# Fitting a minibinder to L-threonylcarbamoyladenylate synthase

A site that mixes positive charges, exposed backbone and nonpolar side chains asks a binder to pair polar groups and cover greasy surface within the same small space. Here that site belongs to L-threonylcarbamoyladenylate synthase from Mycoplasmatota, and the binder is a helical miniprotein of 69 residues. All structures and binding effects described here come from prediction rather than measurement.

Target sequence: MEIRVEDLLKKNLKKEVIIFQTDTVYGIGCKIDNLEGVERIYEIKKRDGKKPLAVLCANLGQVKSIVSDFSLGQEFTKYWPGALTLIMPKNKLIGDFITSGYNTVGVRIPNDKIALSILEKFGPMAVTSLNLSTEPAILKYNDCLEYLEQVDYLVKGIDLNSISSTVYDCINKRTLRNGEIKIN

Starting binder: MNFTPEMHEELLELFGDDYLEVVKKHGLLSGSAAAQLLQAYKEYPKSSGDPKEVLEEIAEILSRIKDYV

Modelled complex:
């Protein structure tokens, strides 16, 4: 169903899959303990489930709860909230079903009030861009309506006008994807 | 990141048909994905091995993280 964020925050999310805006592109996500939700996301996107999801967090406390060596990313947290995804070693709370067996997790604190309010209420979420595997990520709210019958909630939002985040590998100390934030 | 004809020509000059094969193999078929591939290659440590093996490694990584928001 379509829902305002104020009404979503009155719910108790467990196994739900939701679509919501970020400061970059529209995301589809679920709570990090929701194996069934992650499997639904892969089916909706028509993926083989071989590519990891990133984890969005509301604050540094949530980030520290899901990584095993936060010191590797600490100098870059000055860009947060913001369009920077840091790859760090995961801890045991991040299941292999999120990371597709990799020992790392991509983590970001988004610069978006709607996204932050969701993450503050419900904790860290596994999130990926809303698109089919061959299509560009969705920026327009009305384009999300195509997925309305496949998710539990579509959070009402605005039309976005940005590109996906910069991705920085804190382990190998290199930029993997260039977005608007520049490292180095 | 906008993909330009100059970037396409640079990829063809560096890699020939191997660039086209690699982007097809890894599902990096958009212009923005090709531009990211070229920029990541230029930022890769120059002491690395064979240019085509580096391109393949970067394409695999980009494909892995493609849908991060």

Mutations are always in the binder. Each variant is compared with the parent, the best design up to that point, and is carried forward only if it ranks higher.

## 1. What do Glu57Asp, Ser63Asp and Arg64Asp do together?

Result: The variant ranks lower. All three positions lie in helix 4. Asp63 trades hydrogen bonds for a salt bridge with the target's Lys51, but the shorter Asp57 loses the salt bridge to target Arg174. Asp64 still hydrogen-bonds to target Tyr102 but no longer rests against it. The losses seem to outweigh the new charge pair.

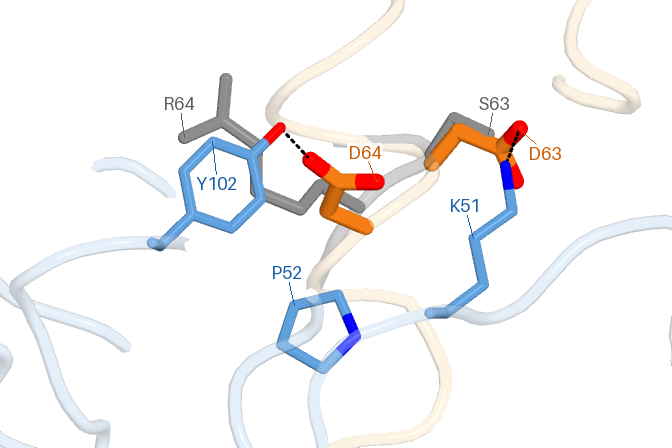
Arg64Asp and Ser63Asp beside Lys51, Pro52 and Tyr102, with old side chains gray, new ones orange and target residues blue. These views use one predicted model apiece and draw its polar contacts as dashes; a bond that most other predictions lack is treated as absent in the text.

## 2. How does the binder fare with Leu62Glu, Arg64Val and Val69Asp?

Result: Predicted affinity decreases sharply, and no reliable bound structure emerges. In the parent, Leu62 touches the target's Arg177, Arg64 lies against its Pro52 and Tyr102, and the terminal Val69 nestles among its Val25, Leu56 and Val127. Burying a charge in that last pocket could be costly, though any of the three mutations may contribute.

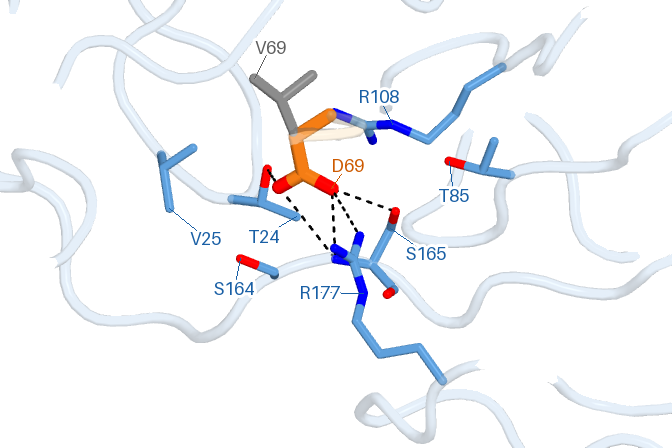
Val69Asp among target residues including Val25, Arg108 and Ser165.

## 3. What follows from Glu43Arg and Tyr68Glu?

Result: The pair is predicted to bind far worse. Tyr68, in the binder's tail, covers the target's Pro52, Leu53, Ala54, Thr85 and Val167; glutamate keeps only Ala54 and Val167, and is probably a poor match for this largely nonpolar patch. In helix 3, Arg43 loses the hydrogen bond to target Asn178, and the binder's Gln36 and Gln39 also lose packing there.

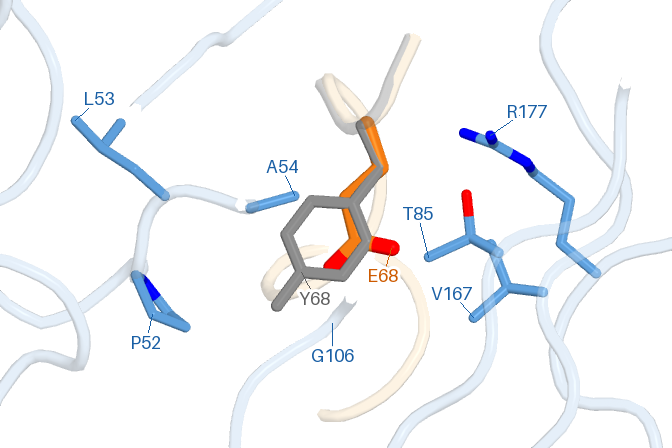
Tyr68Glu near target Pro52, Ala54, Thr85 and Val167.

## 4. What happens with Glu43Gln, Ser63Thr and Val69Tyr?

Result: This variant ranks far lower, and its placement on the target is uncertain. The first two mutations are modest changes to residues that hydrogen-bond to the target's Asn178 and Lys51. A tyrosine ring may be too large for the pocket that holds Val69, but without a dependable structure this remains a guess.

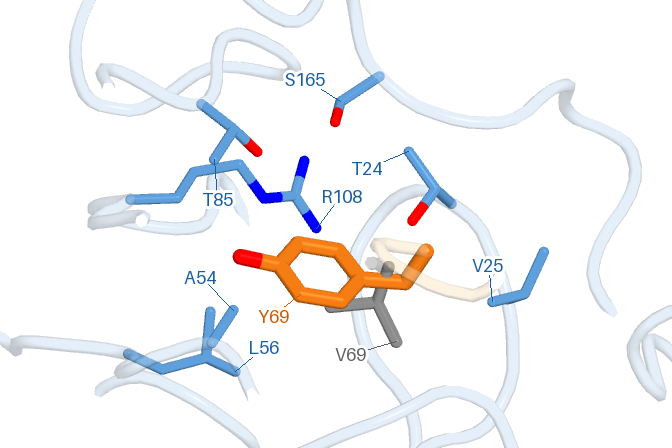
Val69Tyr with target Val25, Ala54 and Leu56.

## 5. What does Lys66Met do?

Result: Predicted affinity increases, and the variant becomes the parent. Lys66, at the start of the tail, holds a positive charge close to the target's Arg47. Methionine is similarly long but neutral, and keeps the backbone hydrogen bond to target Arg177. Relief of repulsion plausibly outweighs the hydrogen bonds lost to the target's Ser133, Lys51 and Ser129.

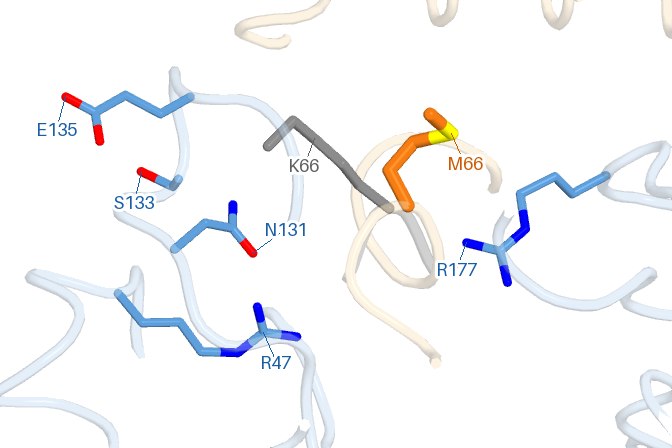
Lys66Met near target Arg47, Ser133 and Arg177.

## 6. How do Arg64His and Asp67Leu affect the complex?

Result: They are predicted to destabilize it. His64 adds packing against the target's Lys51 and a hydrogen bond to its Tyr102. Leu67 preserves the tail's backbone hydrogen bonds but cannot form aspartate's salt bridges with target Lys45 and Arg47, which is the likelier cost.

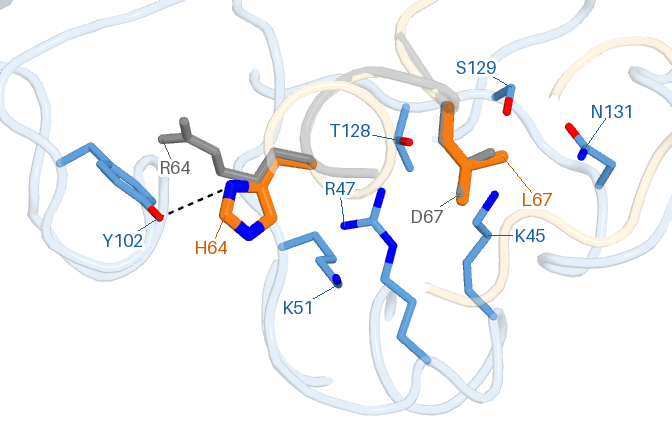
Asp67Leu and Arg64His with target Lys45, Arg47, Lys51 and Tyr102.

## 7. Where does the variant with Glu43Ile and Val69Ala rank?

Result: It ranks lower than the parent. Position 43 only grazes the target before and after. Ala69 gives up valine's close fit with the target's Val25, Leu56 and Val127, along with the backbone hydrogen bond to its Ser165. A single methyl group appears to leave this pocket underfilled.

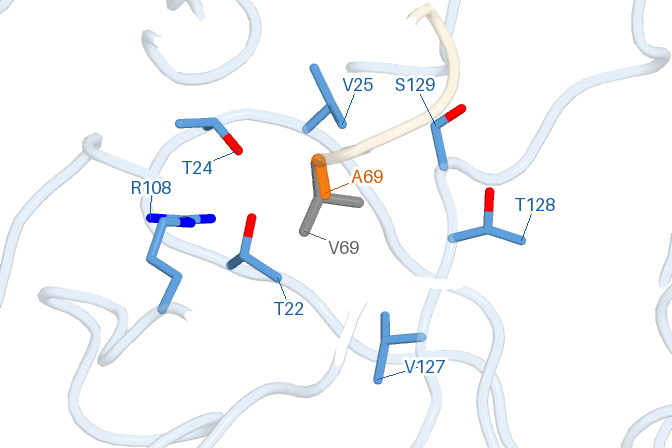
Val69Ala beside target Val25, Val127, Thr128 and Ser129.

## 8. What is the effect of Glu60Lys, Ile65Val and Tyr68Gln?

Result: Predicted affinity decreases. Lys60, in helix 4, loses glutamate's hydrogen bond to the target's Tyr102. Val65 keeps its packing with target Val167 and Leu176 but not with Arg177, while Gln68, lacking a ring, loses target Leu53. These small losses cannot be weighed separately.

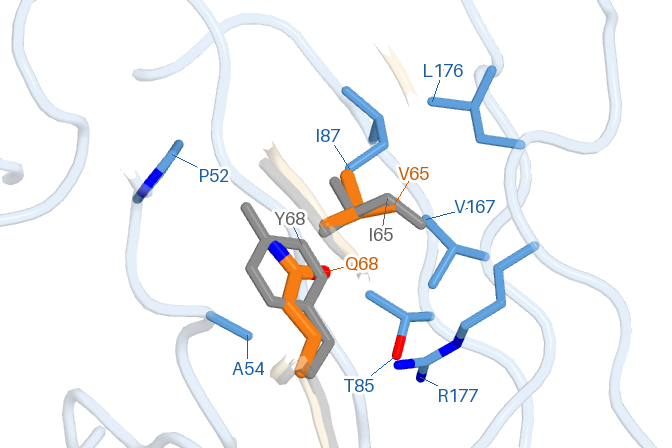
Tyr68Gln and Ile65Val near target Ala54, Val167 and Leu176.

## 9. How does Met66Val compare with the parent?

Result: It is predicted to bind worse. The backbone hydrogen bond to the target's Arg177 remains, and neighboring binder residues even gain contacts, so the contacts do not explain the decline. Valine branches next to the backbone, which might hinder the shape the tail adopts.

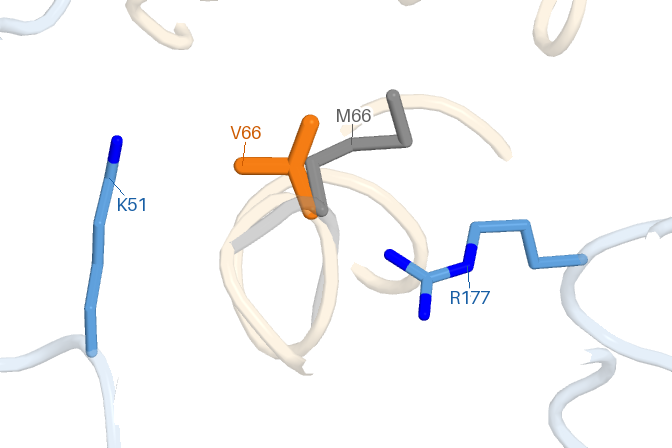
Met66Val with target Lys51 and Arg177.

## 10. What does Met66Thr do at the same position?

Result: This mutation also ranks lower, again with the bond to target Arg177 intact. Threonine is polar but shares valine's branched shape. Together, the variants at position 66 suggest that neutrality is not the whole story, and that a long, unbranched side chain matters too.

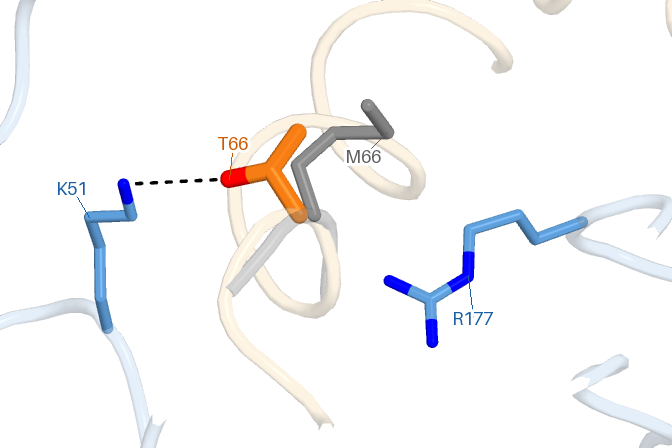
Met66Thr with target Lys51 and Arg177.

## 11. What comes of Ser32Glu and Tyr68Trp?

Result: The pair is predicted to stabilize the complex and is carried forward. Position 32, in helix 3, makes no lasting target contact in either form. Where this parent's Tyr68 packs against the target's Leu53 and Ala54, tryptophan also reaches its Pro52, Thr85, Ile87, Gly106 and Val167, and hydrogen-bonds to the Pro52 backbone. The larger ring is the probable source of the gain, although it is not tested alone.

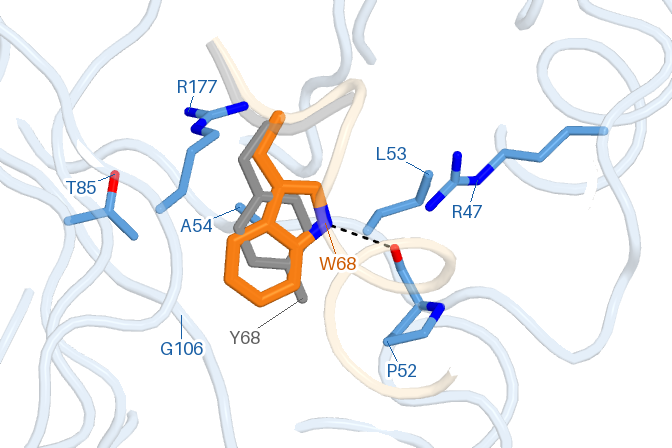
Tyr68Trp among target Pro52, Leu53, Ala54, Thr85 and Gly106.

## 12. How do Met1Ile, Ile61Lys and Ile65Val combine?

Result: The variant ranks higher and becomes the parent. Each new residue keeps its predecessor's partners: Ile1 meets the target's Asn178, Lys61 its Leu176, and Val65 its Val167, Leu176 and Arg177. The only addition is binder Leu62 settling against target Arg177, so the reason for the gain is unclear. Ile65Val also appears in variant 8, which shows how little a combined result says about one mutation.

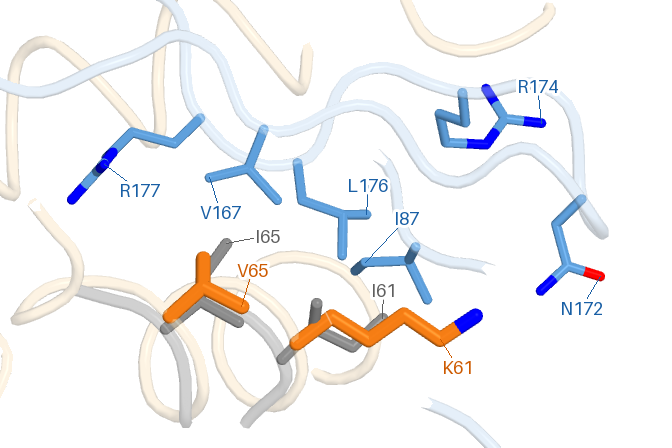
Ile65Val and Ile61Lys near target Val167, Leu176 and Arg177.

## 13. What happens with Glu43Leu and Pro45Ile?

Result: Predicted affinity decreases. Leucine cannot make glutamate's hydrogen bond to the target's Asn178, and Ile45, in the loop after helix 3, loses proline's contact with target Arg174. Neither greasy replacement finds a steady partner.

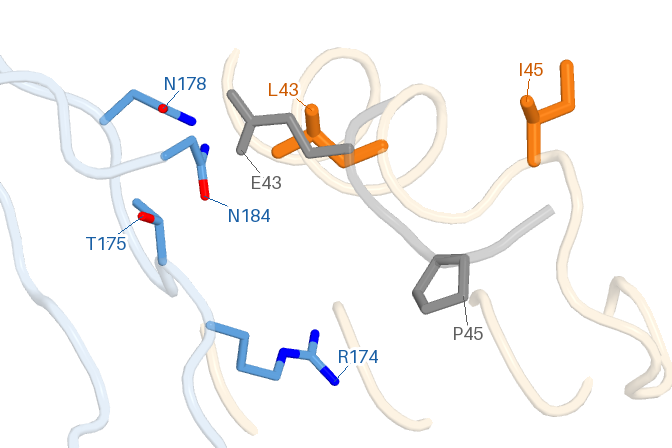
Glu43Leu and Pro45Ile with target Arg174, Thr175 and Asn178.

## 14. What does Met7Ala do?

Result: The ranking is essentially unchanged, so the parent stays. Position 7 lies in helix 1 and has no persistent target contact with either side chain, which fits the neutral outcome.

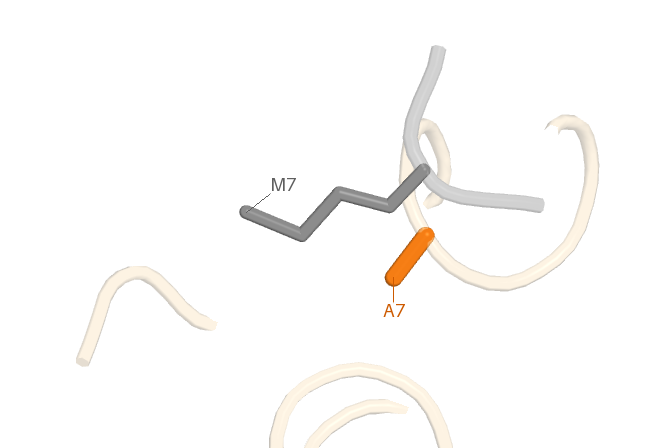
Met7Ala, with no target residue close enough to be drawn.

## 15. How does Gln39Leu fare?

Result: It is predicted to bind about as well as the parent and is not kept. Leucine lies against the target's Asn178 as glutamine does, suggesting that this helix 3 position needs no polar group. Binder Glu43 loses its hydrogen bond to Asn178 at little apparent cost.

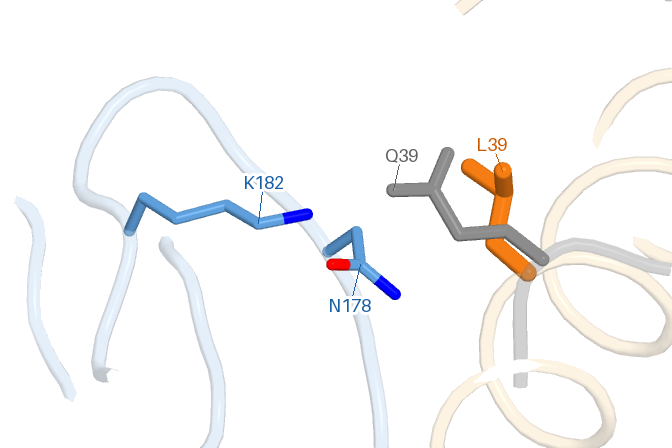
Gln39Leu beside target Asn178 and Lys182.

## 16. What is the effect of Gln36Met?

Result: The variant is predicted to bind worse. Gln36, in helix 3, packs against the target's Arg177 and Asn178 and hydrogen-bonds to the Asn178 backbone. Methionine retains only the Arg177 contact. Since the two side chains are similar in size, the amide probably makes the difference.

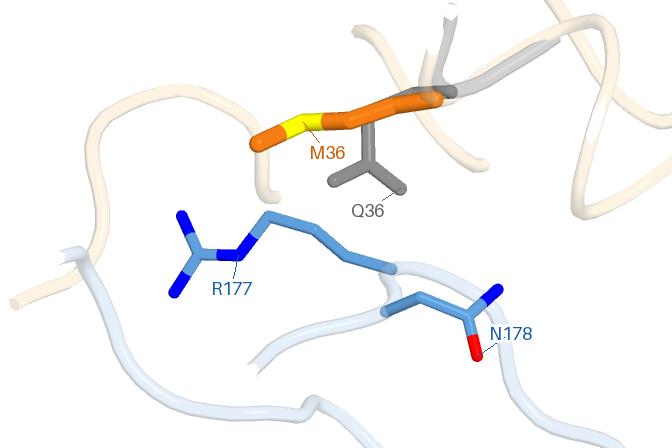
Gln36Met with target Arg177 and Asn178.

## 17. What do Ile1Tyr, Gln36Thr and Val65Met do together?

Result: Predicted affinity decreases steeply. Tyr1 shifts from the target's Asn178 to its Ile163, and the short Thr36 loses glutamine's hydrogen bond. Binder Gln39 and Glu43 also let go of Asn178. Met65 keeps valine's contacts, but binder Lys61 parts from target Leu176. This whole edge of the interface seems to loosen.

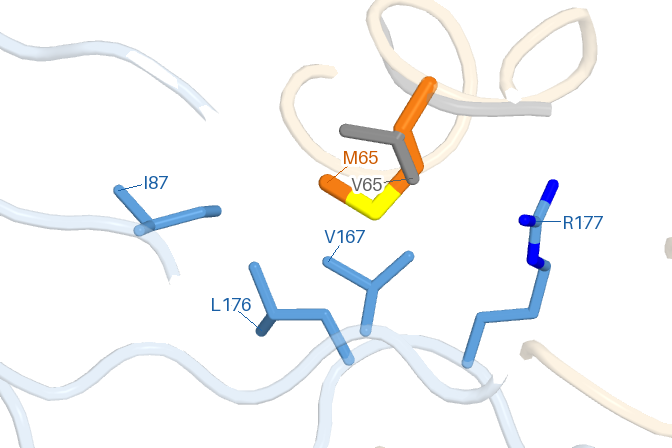
Val65Met near target Ile87, Val167, Leu176 and Arg177.

## The final design

Variant 12 is the best overall. It carries Met1Ile, Ser32Glu, Ile61Lys, Ile65Val, Lys66Met and Tyr68Trp, and is predicted to bind far better than the starting binder, with a confidently modelled interface.

Final binder: INFTPEMHEELLELFGDDYLEVVKKHGLLSGEAAAQLLQAYKEYPKSSGDPKEVLEEIAEKLSRVMDWV

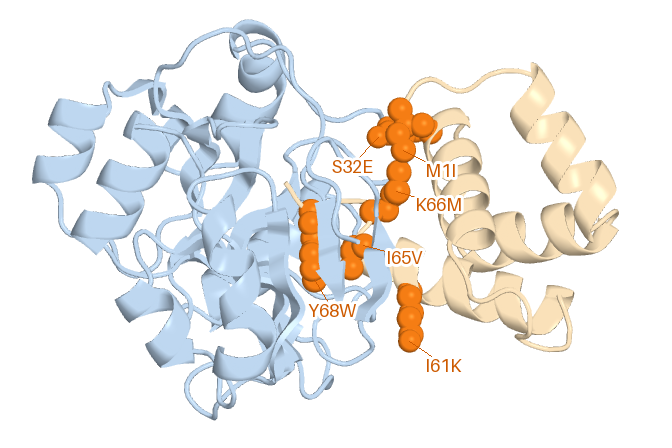
The final complex, with the target pale blue, the binder pale orange and side chains that differ from the start as orange spheres.

## What does this target want from a binder?

The predictions favor an interface carried by the end of helix 4 and the tail, whose backbone hydrogen-bonds to the target's Thr128, Ser129, Ser165 and Arg177. Binder position 65 suits a branched nonpolar residue, and 66 a long, neutral, unbranched one. Position 67 favors aspartate facing target Lys45 and Arg47, 68 a large aromatic such as tryptophan, and 69 a pocket-filling valine. In helix 3, glutamine at 36 secures the contact with target Asn178, while position 39 accepts leucine as well as glutamine.

The predictions argue against a positive charge or a short branched residue at 66. Combined variants also caution against losing the acid at 67, removing the ring at 68, and making 69 charged, much larger or smaller.